Interviewer: The target is an archaeal protein with a PadR transcription regulator N-terminal domain, and the binder is a nanobody, numbered sequentially rather than by an antibody scheme.

Target: MVAEHPLANGISVRAFRTGFLKLAILQLVGARPMHGYAIMKEIERLTTSGWRPSPGSIYPTLQELVDSGLLSSRPEGRKQVYEITPLGERVLADALEHTRRGIVSLQKLLDYRPE

Starting nanobody: EVQLVESGGGVVQPGGSLRLSCAASGFTFDTLAESWVRQAPGKGPEWVSSILIRDDTTMYADSVKGRFTISRDNSKNTLYLQMNSLRPEDTALYYCAKDDFPFLGLLRSSQGTLVTVSS

The predicted pose of the binder on its target:
Amino acid sequence: MVAEHPLANGISVRAFRTGFLKLAILQLVGARPMHGYAIMKEIERLTTSGWRPSPGSIYPTLQELVDSGLLSSRPEGRKQVYEITPLGERVLADALEHTRRGIVSLQKLLDYRPE
Amino acid sequence: EVQLVESGGGVVQPGGSLRLSCAASGFTFDTLAESWVRQAPGKGPEWVSSILIRDDTTMYADSVKGRFTISRDNSKNTLYLQMNSLRPEDTALYYCAKDDFPFLGLLRSSQGTLVTVSS
């Protein structure tokens, strides 16, 4: 892997995981209200690698989504339950559409050298 | 890199009006929504309003519906917030943000523009 190439420096694995985490949260919470621990467990179950986001990454991410209006939260006992907002539903729908097109484009890029 | 610069804040009396601007420069890939978020002293961020790029649908927090209007001018790459009937509780630092693919819900950091509503 060419670690110091300028293009490689512009592509961050951490930034990609952050975007995936936000999309996953919106998709899961869009299906039903969930608390943060359930979201972590469900992401782990759904990824092929068994990746489970840490509390230190997921809770700040949930707060960002609440602060930007994509989610709301409410207390339920000792836990916070997250729910998608009407704005969040629209942004999620558009993001999924863009993601589907992006997957097609990425596949073409990965296959650029057919042999 | 996107750079966002807010302007238009100031001190106004209750019932007054202000128009905030947010000029964007730099390159974005797929902007999904543009937003205003505010932060009052000693409080956390509060979403105010958003405009969806695909169809220009606008959405507002209940606390500002009927008083604030979000709009954008693509030719100037500028987002606006028209604030009417201002109240002391609207006093806050106002930030603009973009929700770009793939960084969904990312609040773009900026200095904000201060709005103070007081007698």
């Amino acid at each position: 892997m060419v670690a110091e190439h300028p293009l490689a420096n512009g592509i961050s694995v951490r930034a990609f995981r952050t975007g995936f985490l936000k999309l996953a949260i919106l998709q899961l919470v869009g299906a039903r209200p969930m608390h943060g621990y359930a979201i972590m467990k469900e992401i782990e179950r759904l990824t092929t690698s068994g990746w489970r986001p840490s509390p230190g990454s997921i809770y700040p991410t949930l707060q960002e989504l609440v602060d930007s209006g994509l989610l709301s939260s409410r207390p339920e006992g000792r836990k916070q339950v997250y729910e998608i907002t009407p704005l969040g539903e629209r942004v999620l729908a558009d993001a999924l559409e863009h993601t589907r097109r992006g997957i097609v484009s990425l596949q073409k890029l990965l296959d650029y050298r057919p042999e | 890199e996107v750079q966002l610069v807010e302007s238009g804040g100031g001190v106004v009396q209750p019932g007054g009006s202000l128009r905030l601007s947010c000029a964007a420069s730099g390159f974005t890939f797929d902007t999904l929504a543009e937003s205003w978020v505010r932060q009052a002293p000693g409080k956390g961020p509060e979403w105010v309003s958003s405009i969806l790029i695909r169809d220009d649908t606008t959405m507002y927090a209940d606390s500002v519906k009927g008083r604030f209007t979000i709009s954008r001018d693509n030719s100037k790459n500028t987002l606006y917030l028209q604030m009417n009937s201002l109240r002391p509780e609207d006093t806050a630092l106002y930030y603009c943000a973009k929700d770009d693919f793939p960084f969904l819900g990312l609040l773009r950091s900026s200095q904000g523009t201060l709005v103070t509503v007081s007698s």

Where is the site?

Designer: Mostly on target helices, where hydrophobic L23, L87, V91 and A95 lie among charged K22, E64, R90 and D94. All structures and outcomes here are computed predictions, not measurements, and real binding may differ.

Interviewer: Does A33→L/L52→F reduce the nanobody's affinity?

Designer: No, predicted affinity rises greatly. Binder L33 packs against target V91, which alanine only grazed, and F52 extends its position's contact from target R90 to L87 and V91. Fuller hydrophobic coverage probably outweighs the loss of binder W47's backbone hydrogen bond to target D67. Both changes are kept.

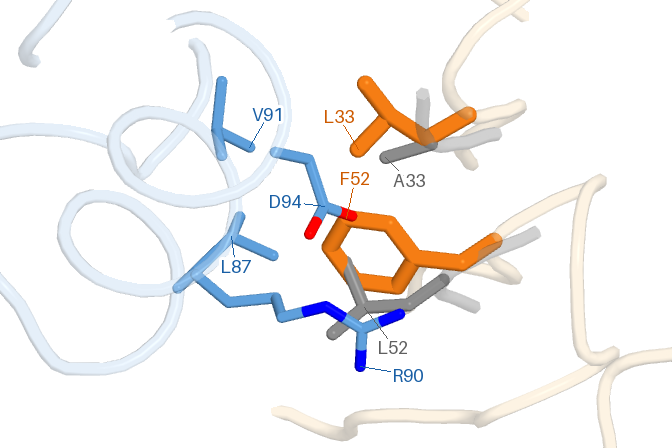
A33→L/L52→F, with old side chains gray, new ones orange, and target L87, R90, V91 and D94 blue. Only one of the repeated predictions is pictured each time, with dashes for its possible hydrogen bonds; the discussion ignores those that don't recur across predictions.

Interviewer: Does E34→M/F103→G make it a weaker binder?

Designer: No, predicted binding is about the same. Binder position 34 makes no lasting contact either way. Glycine gives up F103's packing against target F16, so that contact may be dispensable. Neither change is kept.

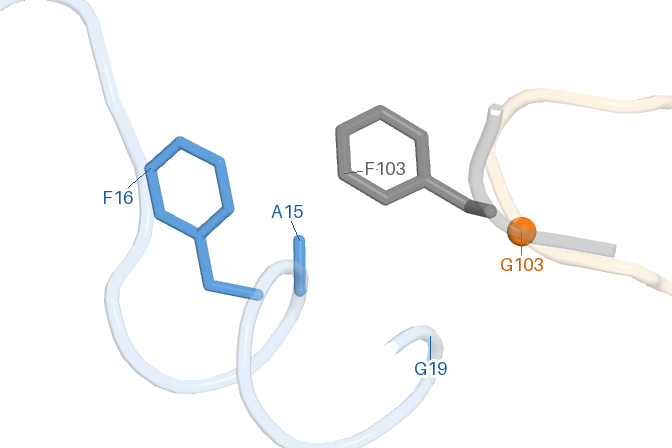
F103→G beside target A15, F16 and G19.

Interviewer: Which binds more tightly, L33→F/F52→Y or the best design so far?

Designer: The best design so far, by a wide predicted margin. The variant cannot be placed reliably. Larger side chains may crowd the patch around target V91, but that is an inference.

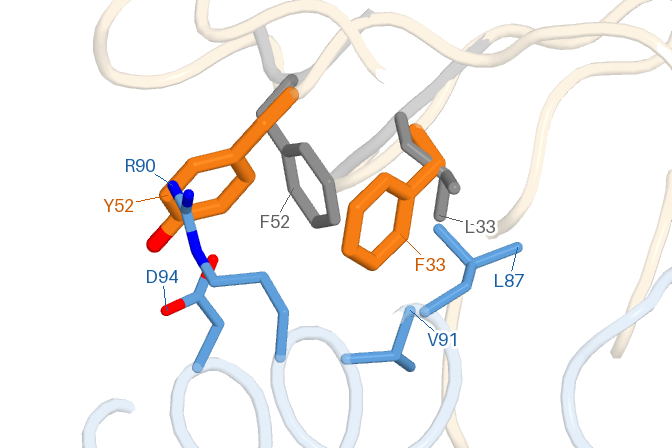
L33→F/F52→Y overlaid on the earlier pose, with target L87, R90, V91 and D94.

Interviewer: Does D30→H/S50→L lower affinity?

Designer: Yes, sharply in the prediction. The original residues only brushed target H98 and L87, respectively, and the variant has no dependable pose, so contacts don't explain the drop.

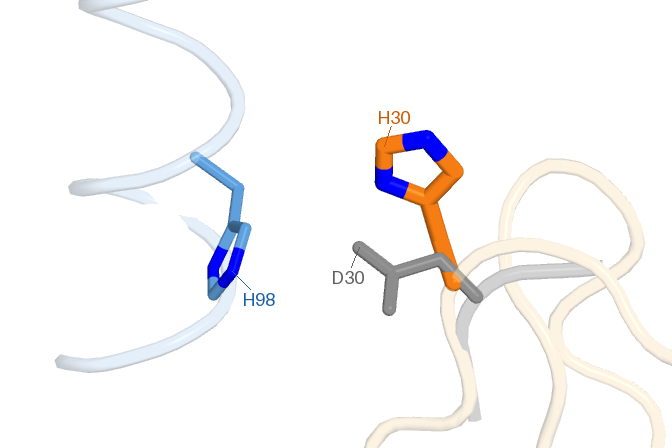
D30→H overlaid on the earlier pose, near target H98.

Interviewer: Is binding weaker with D30→N/S50→Y?

Designer: Yes, it is expected to be far weaker, again with an uncertain pose. Both variants at these positions remove a negative charge and enlarge a small serine, and either could be the cost.

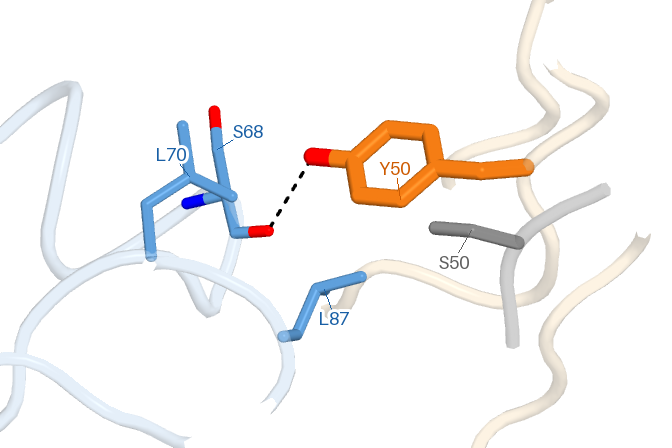
S50→Y with target S68, L70 and L87.

Interviewer: How does R54→W/F103→H compare with the best design so far?

Designer: Its modelled binding is much weaker. Binder W54 reaches target H98, where arginine had no stable partner, and H103 trades packing against target F16 for a hydrogen bond from its backbone to K22. Binder F101 also leaves target T99. New contacts alone don't ensure improvement.

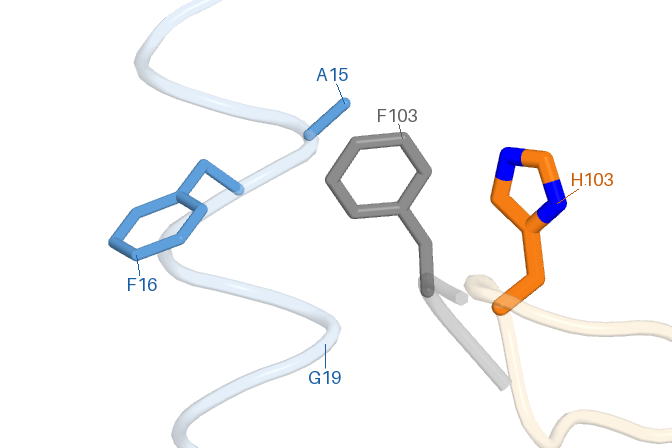
F103→H near target A15, F16 and G19.

Interviewer: Does L106→I/R108→D reduce affinity?

Designer: Yes, predicted affinity falls. Isoleucine skims target K22, E64 and S68 as leucine did, and binder position 108 has no lasting contact. The charge reversal might be unfavorable near an acidic patch, but the contacts reveal no cause.

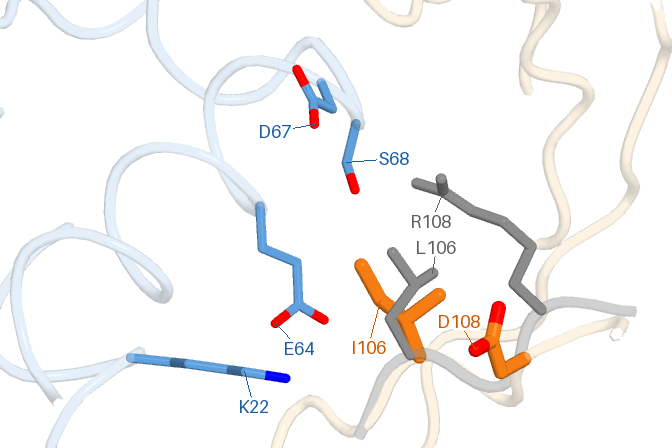
L106→I/R108→D with target K22, E64, D67 and S68.

Interviewer: Does F52→W/M59→F weaken binding?

Designer: Yes, greatly, the model predicts. Binder F59 retains methionine's contacts with target P86 and L87, but W52 exchanges target L87 for D94. The pose shifts and binder L33 moves from target V91 to L87, suggesting the larger rings fit poorly.

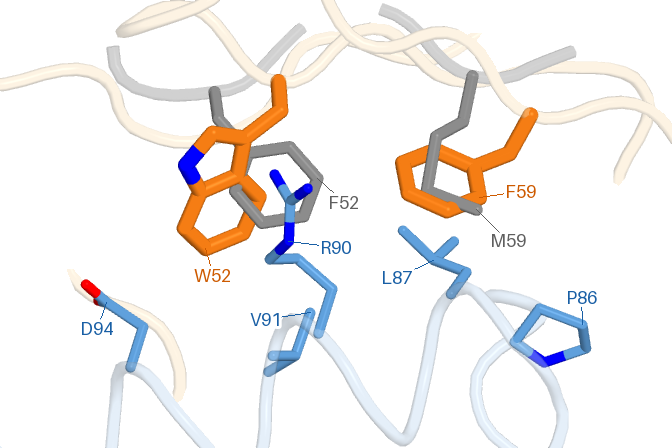
F52→W/M59→F against target P86, L87, R90, V91 and D94.

Interviewer: Which binds more tightly, T57→E/L106→Y or the best design so far?

Designer: The variant is predicted to, and it carries forward. Two glancing contacts become substantial: binder E57 forms a salt bridge with positively charged target R90, and Y106 rests against target E64 and S68, a polar patch that may suit a hydroxyl-bearing ring. Either change could supply the gain.

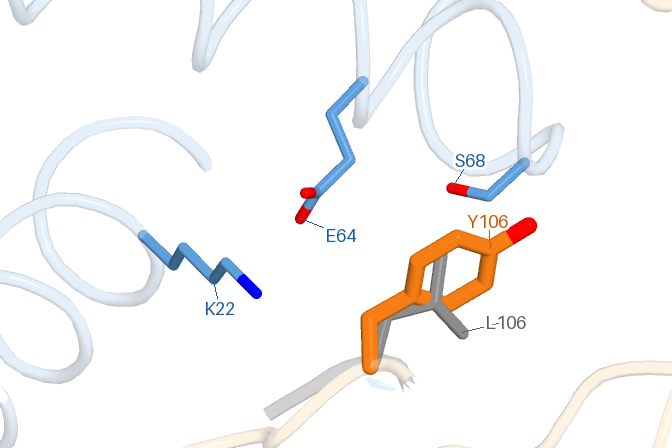
L106→Y beside target K22, E64 and S68.

Interviewer: Does F52→G/R54→K cost affinity?

Designer: Yes, the predicted loss is large, and no reliable pose emerges. Glycine removes the ring covering target L87, R90 and V91, while lysine replaces an arginine that now forms a salt bridge with target D94. The missing ring is a plausible cause, though it isn't isolated.

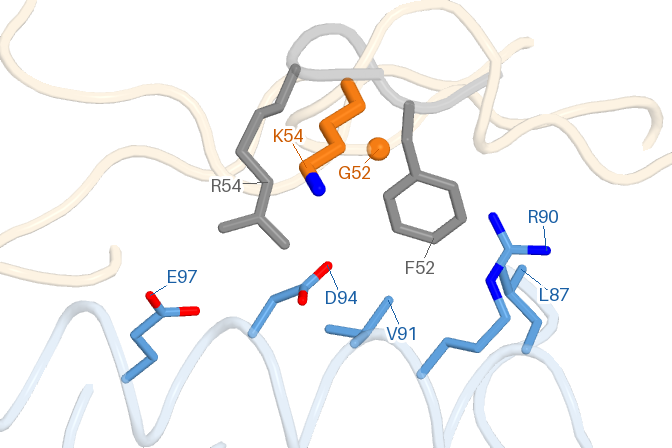
F52→G/R54→K with target L87, R90, V91, D94 and E97.

Interviewer: Is L32→F/F52→S a weaker binder?

Designer: Yes, far weaker by prediction, and its placement is uncertain. Binder L32 lay against target V91 and D94, where a ring may not fit, and small, polar serine is unlikely to replace binder F52's hydrophobic packing.

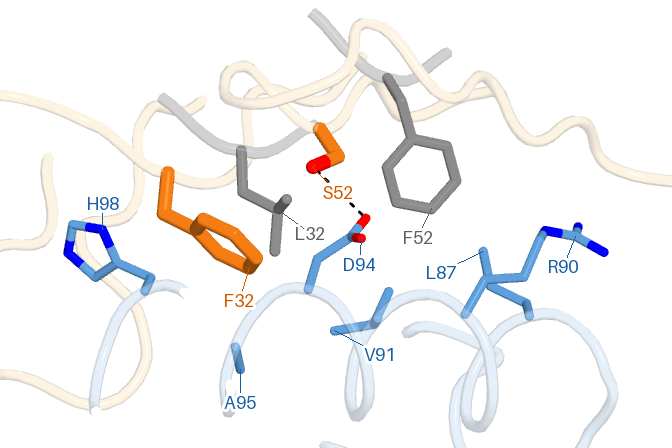
L32→F/F52→S near target L87, R90, V91, D94, A95 and H98.

Interviewer: Between L32→I/L33→N and the best design so far, which holds tighter?

Designer: The best design so far, by a large computed margin. Binder I32 leaves target V91 to contact D94, A95 and H98, and polar N33 scarcely reaches that valine. Binder L104 also loses its backbone hydrogen bond to target K22. Uncovering the valine probably contributes.

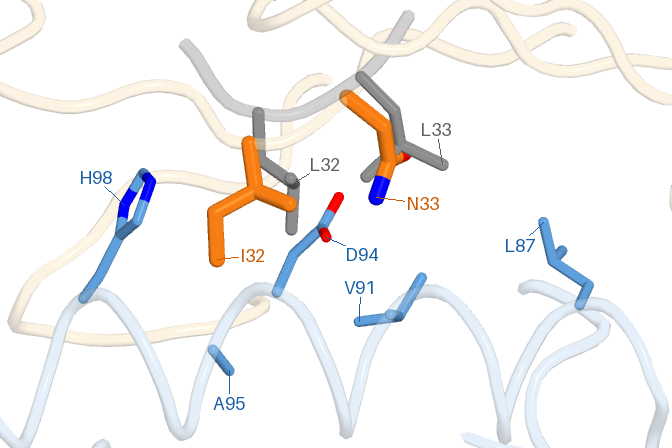
L32→I/L33→N with target L87, V91, D94, A95 and H98.

Interviewer: Does E34→M/R54→K/F101→Y/G105→S reduce affinity?

Designer: No, it raises predicted affinity, and all four are kept. Binder Y101 retains target A95 and H98 but loses D94, S105 now grazes target K22, and binder M34 has no lasting contact. Binder position 54 loses its salt bridge with target D94 and swaps one like-charged neighbor, target R90, for another, R101. These contacts don't readily explain the gain.

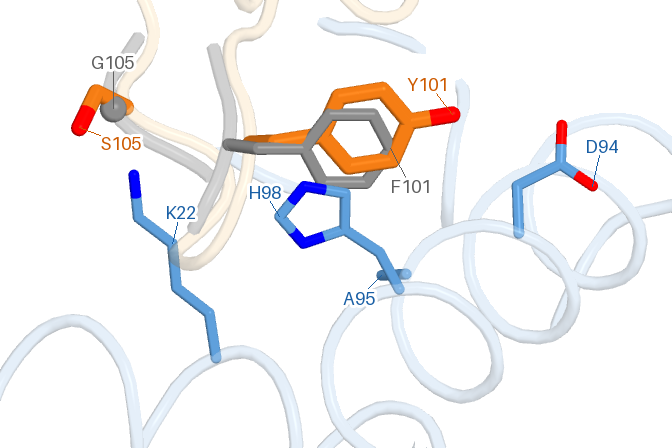
F101→Y/G105→S beside target K22, D94, A95 and H98.

Interviewer: Does F52→L/K54→D make binding weaker?

Designer: Yes, weaker in the model. Binder D54 ends the like-charge approach to target R101 but hardly meets R90. Binder L52 keeps target R90 while losing L87 and V91. That smaller footprint probably matters, although binder L33 picks up target L87.

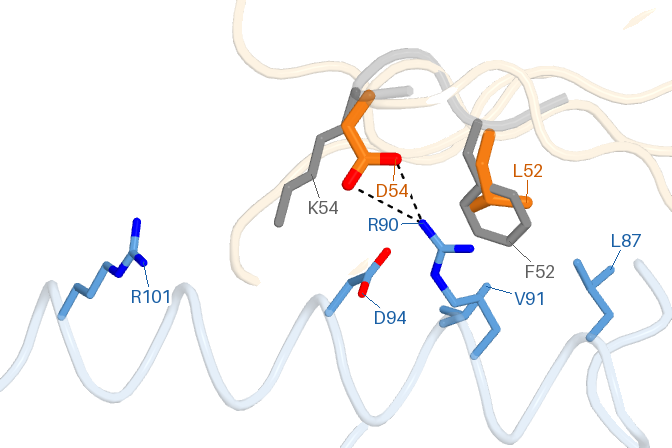
F52→L/K54→D with target L87, R90, V91, D94 and R101.

Interviewer: Compare L32→F/D100→S/P102→L/Y106→F with the best design so far: which binds more tightly?

Designer: The best design so far is predicted to bind much more tightly. Binder F32 loses leucine's packing against target V91, D94 and A95, and F106 keeps target S68 but not E64. Binder position 100 still lacks a stable contact, and 102 remains marginal. The salt bridge from binder D55 to target R90 also goes, as does binder L33's packing against target V91. No single change can be blamed.

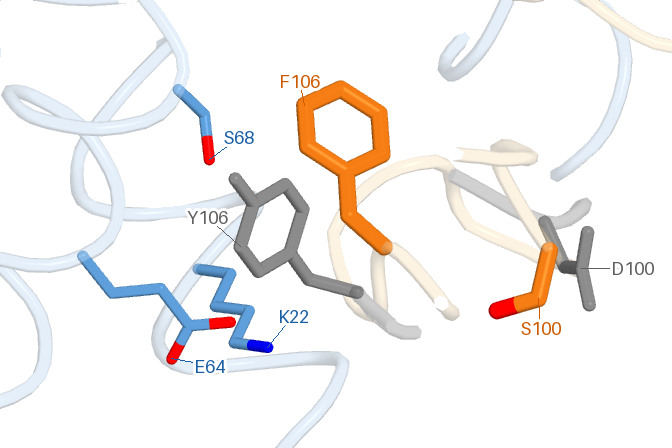
D100→S/Y106→F with target K22, E64 and S68.

Interviewer: Does L33→I/L104→G lower affinity?

Designer: Yes, expected affinity drops. Binder I33 only brushes target V91, and G104 loses leucine's packing against target L23 and V91 and its backbone hydrogen bond to K22. Binder Y101 gains hydrogen bonds to the target backbone at K22 and L23, apparently without compensating.

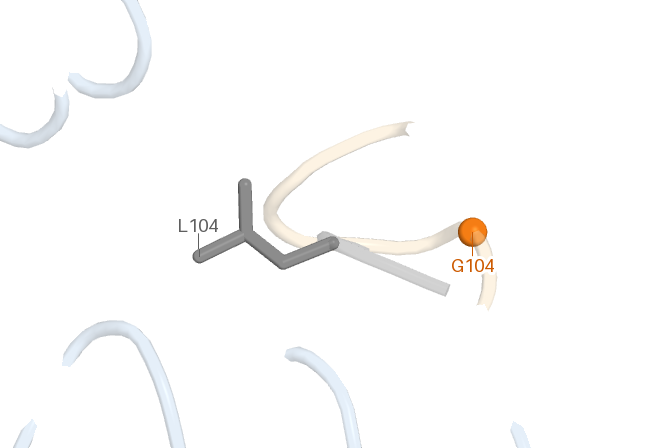
L104→G, with the old binder overlaid on the new pose and no target residue near enough to draw.

Interviewer: Which design is best overall?

Designer: The one carrying A33→L/E34→M/L52→F/R54→K/T57→E/F101→Y/G105→S/L106→Y. It is predicted to bind far better than the start, with a confidently modelled interface.

Final nanobody: EVQLVESGGGVVQPGGSLRLSCAASGFTFDTLLMSWVRQAPGKGPEWVSSIFIKDDETMYADSVKGRFTISRDNSKNTLYLQMNSLRPEDTALYYCAKDDYPFLSYLRSSQGTLVTVSS

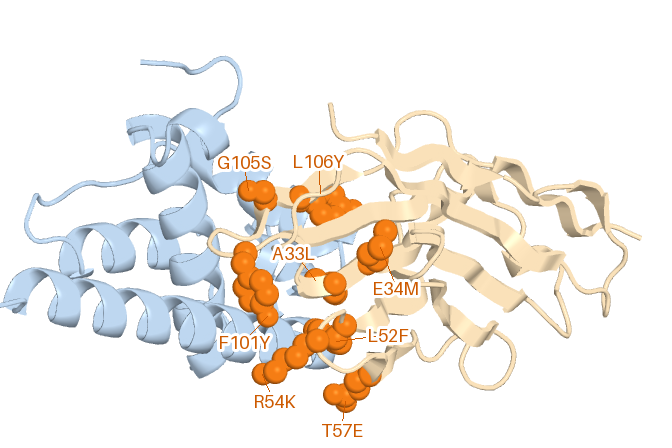
The final complex, with the target pale blue, the binder pale orange, and side chains differing from the start as orange spheres.

Interviewer: What does this target want from a binder?

Designer: The predictions favor hydrophobic cover over target L87 and V91: phenylalanine at binder position 52 and leucines at 32, 33 and 104, flanked by binder W47 and M59. Around that core, they favor acidic binder residues at 55 and 57 facing target R90, an aromatic ring at 101 against target A95 and H98, and tyrosine at 106 against target E64 and S68.

They disfavor shrinking or enlarging binder F52, replacing those leucines, or adding bulk at 50 while removing D30's charge. Since changes always come in groups, these preferences for individual positions remain inferences.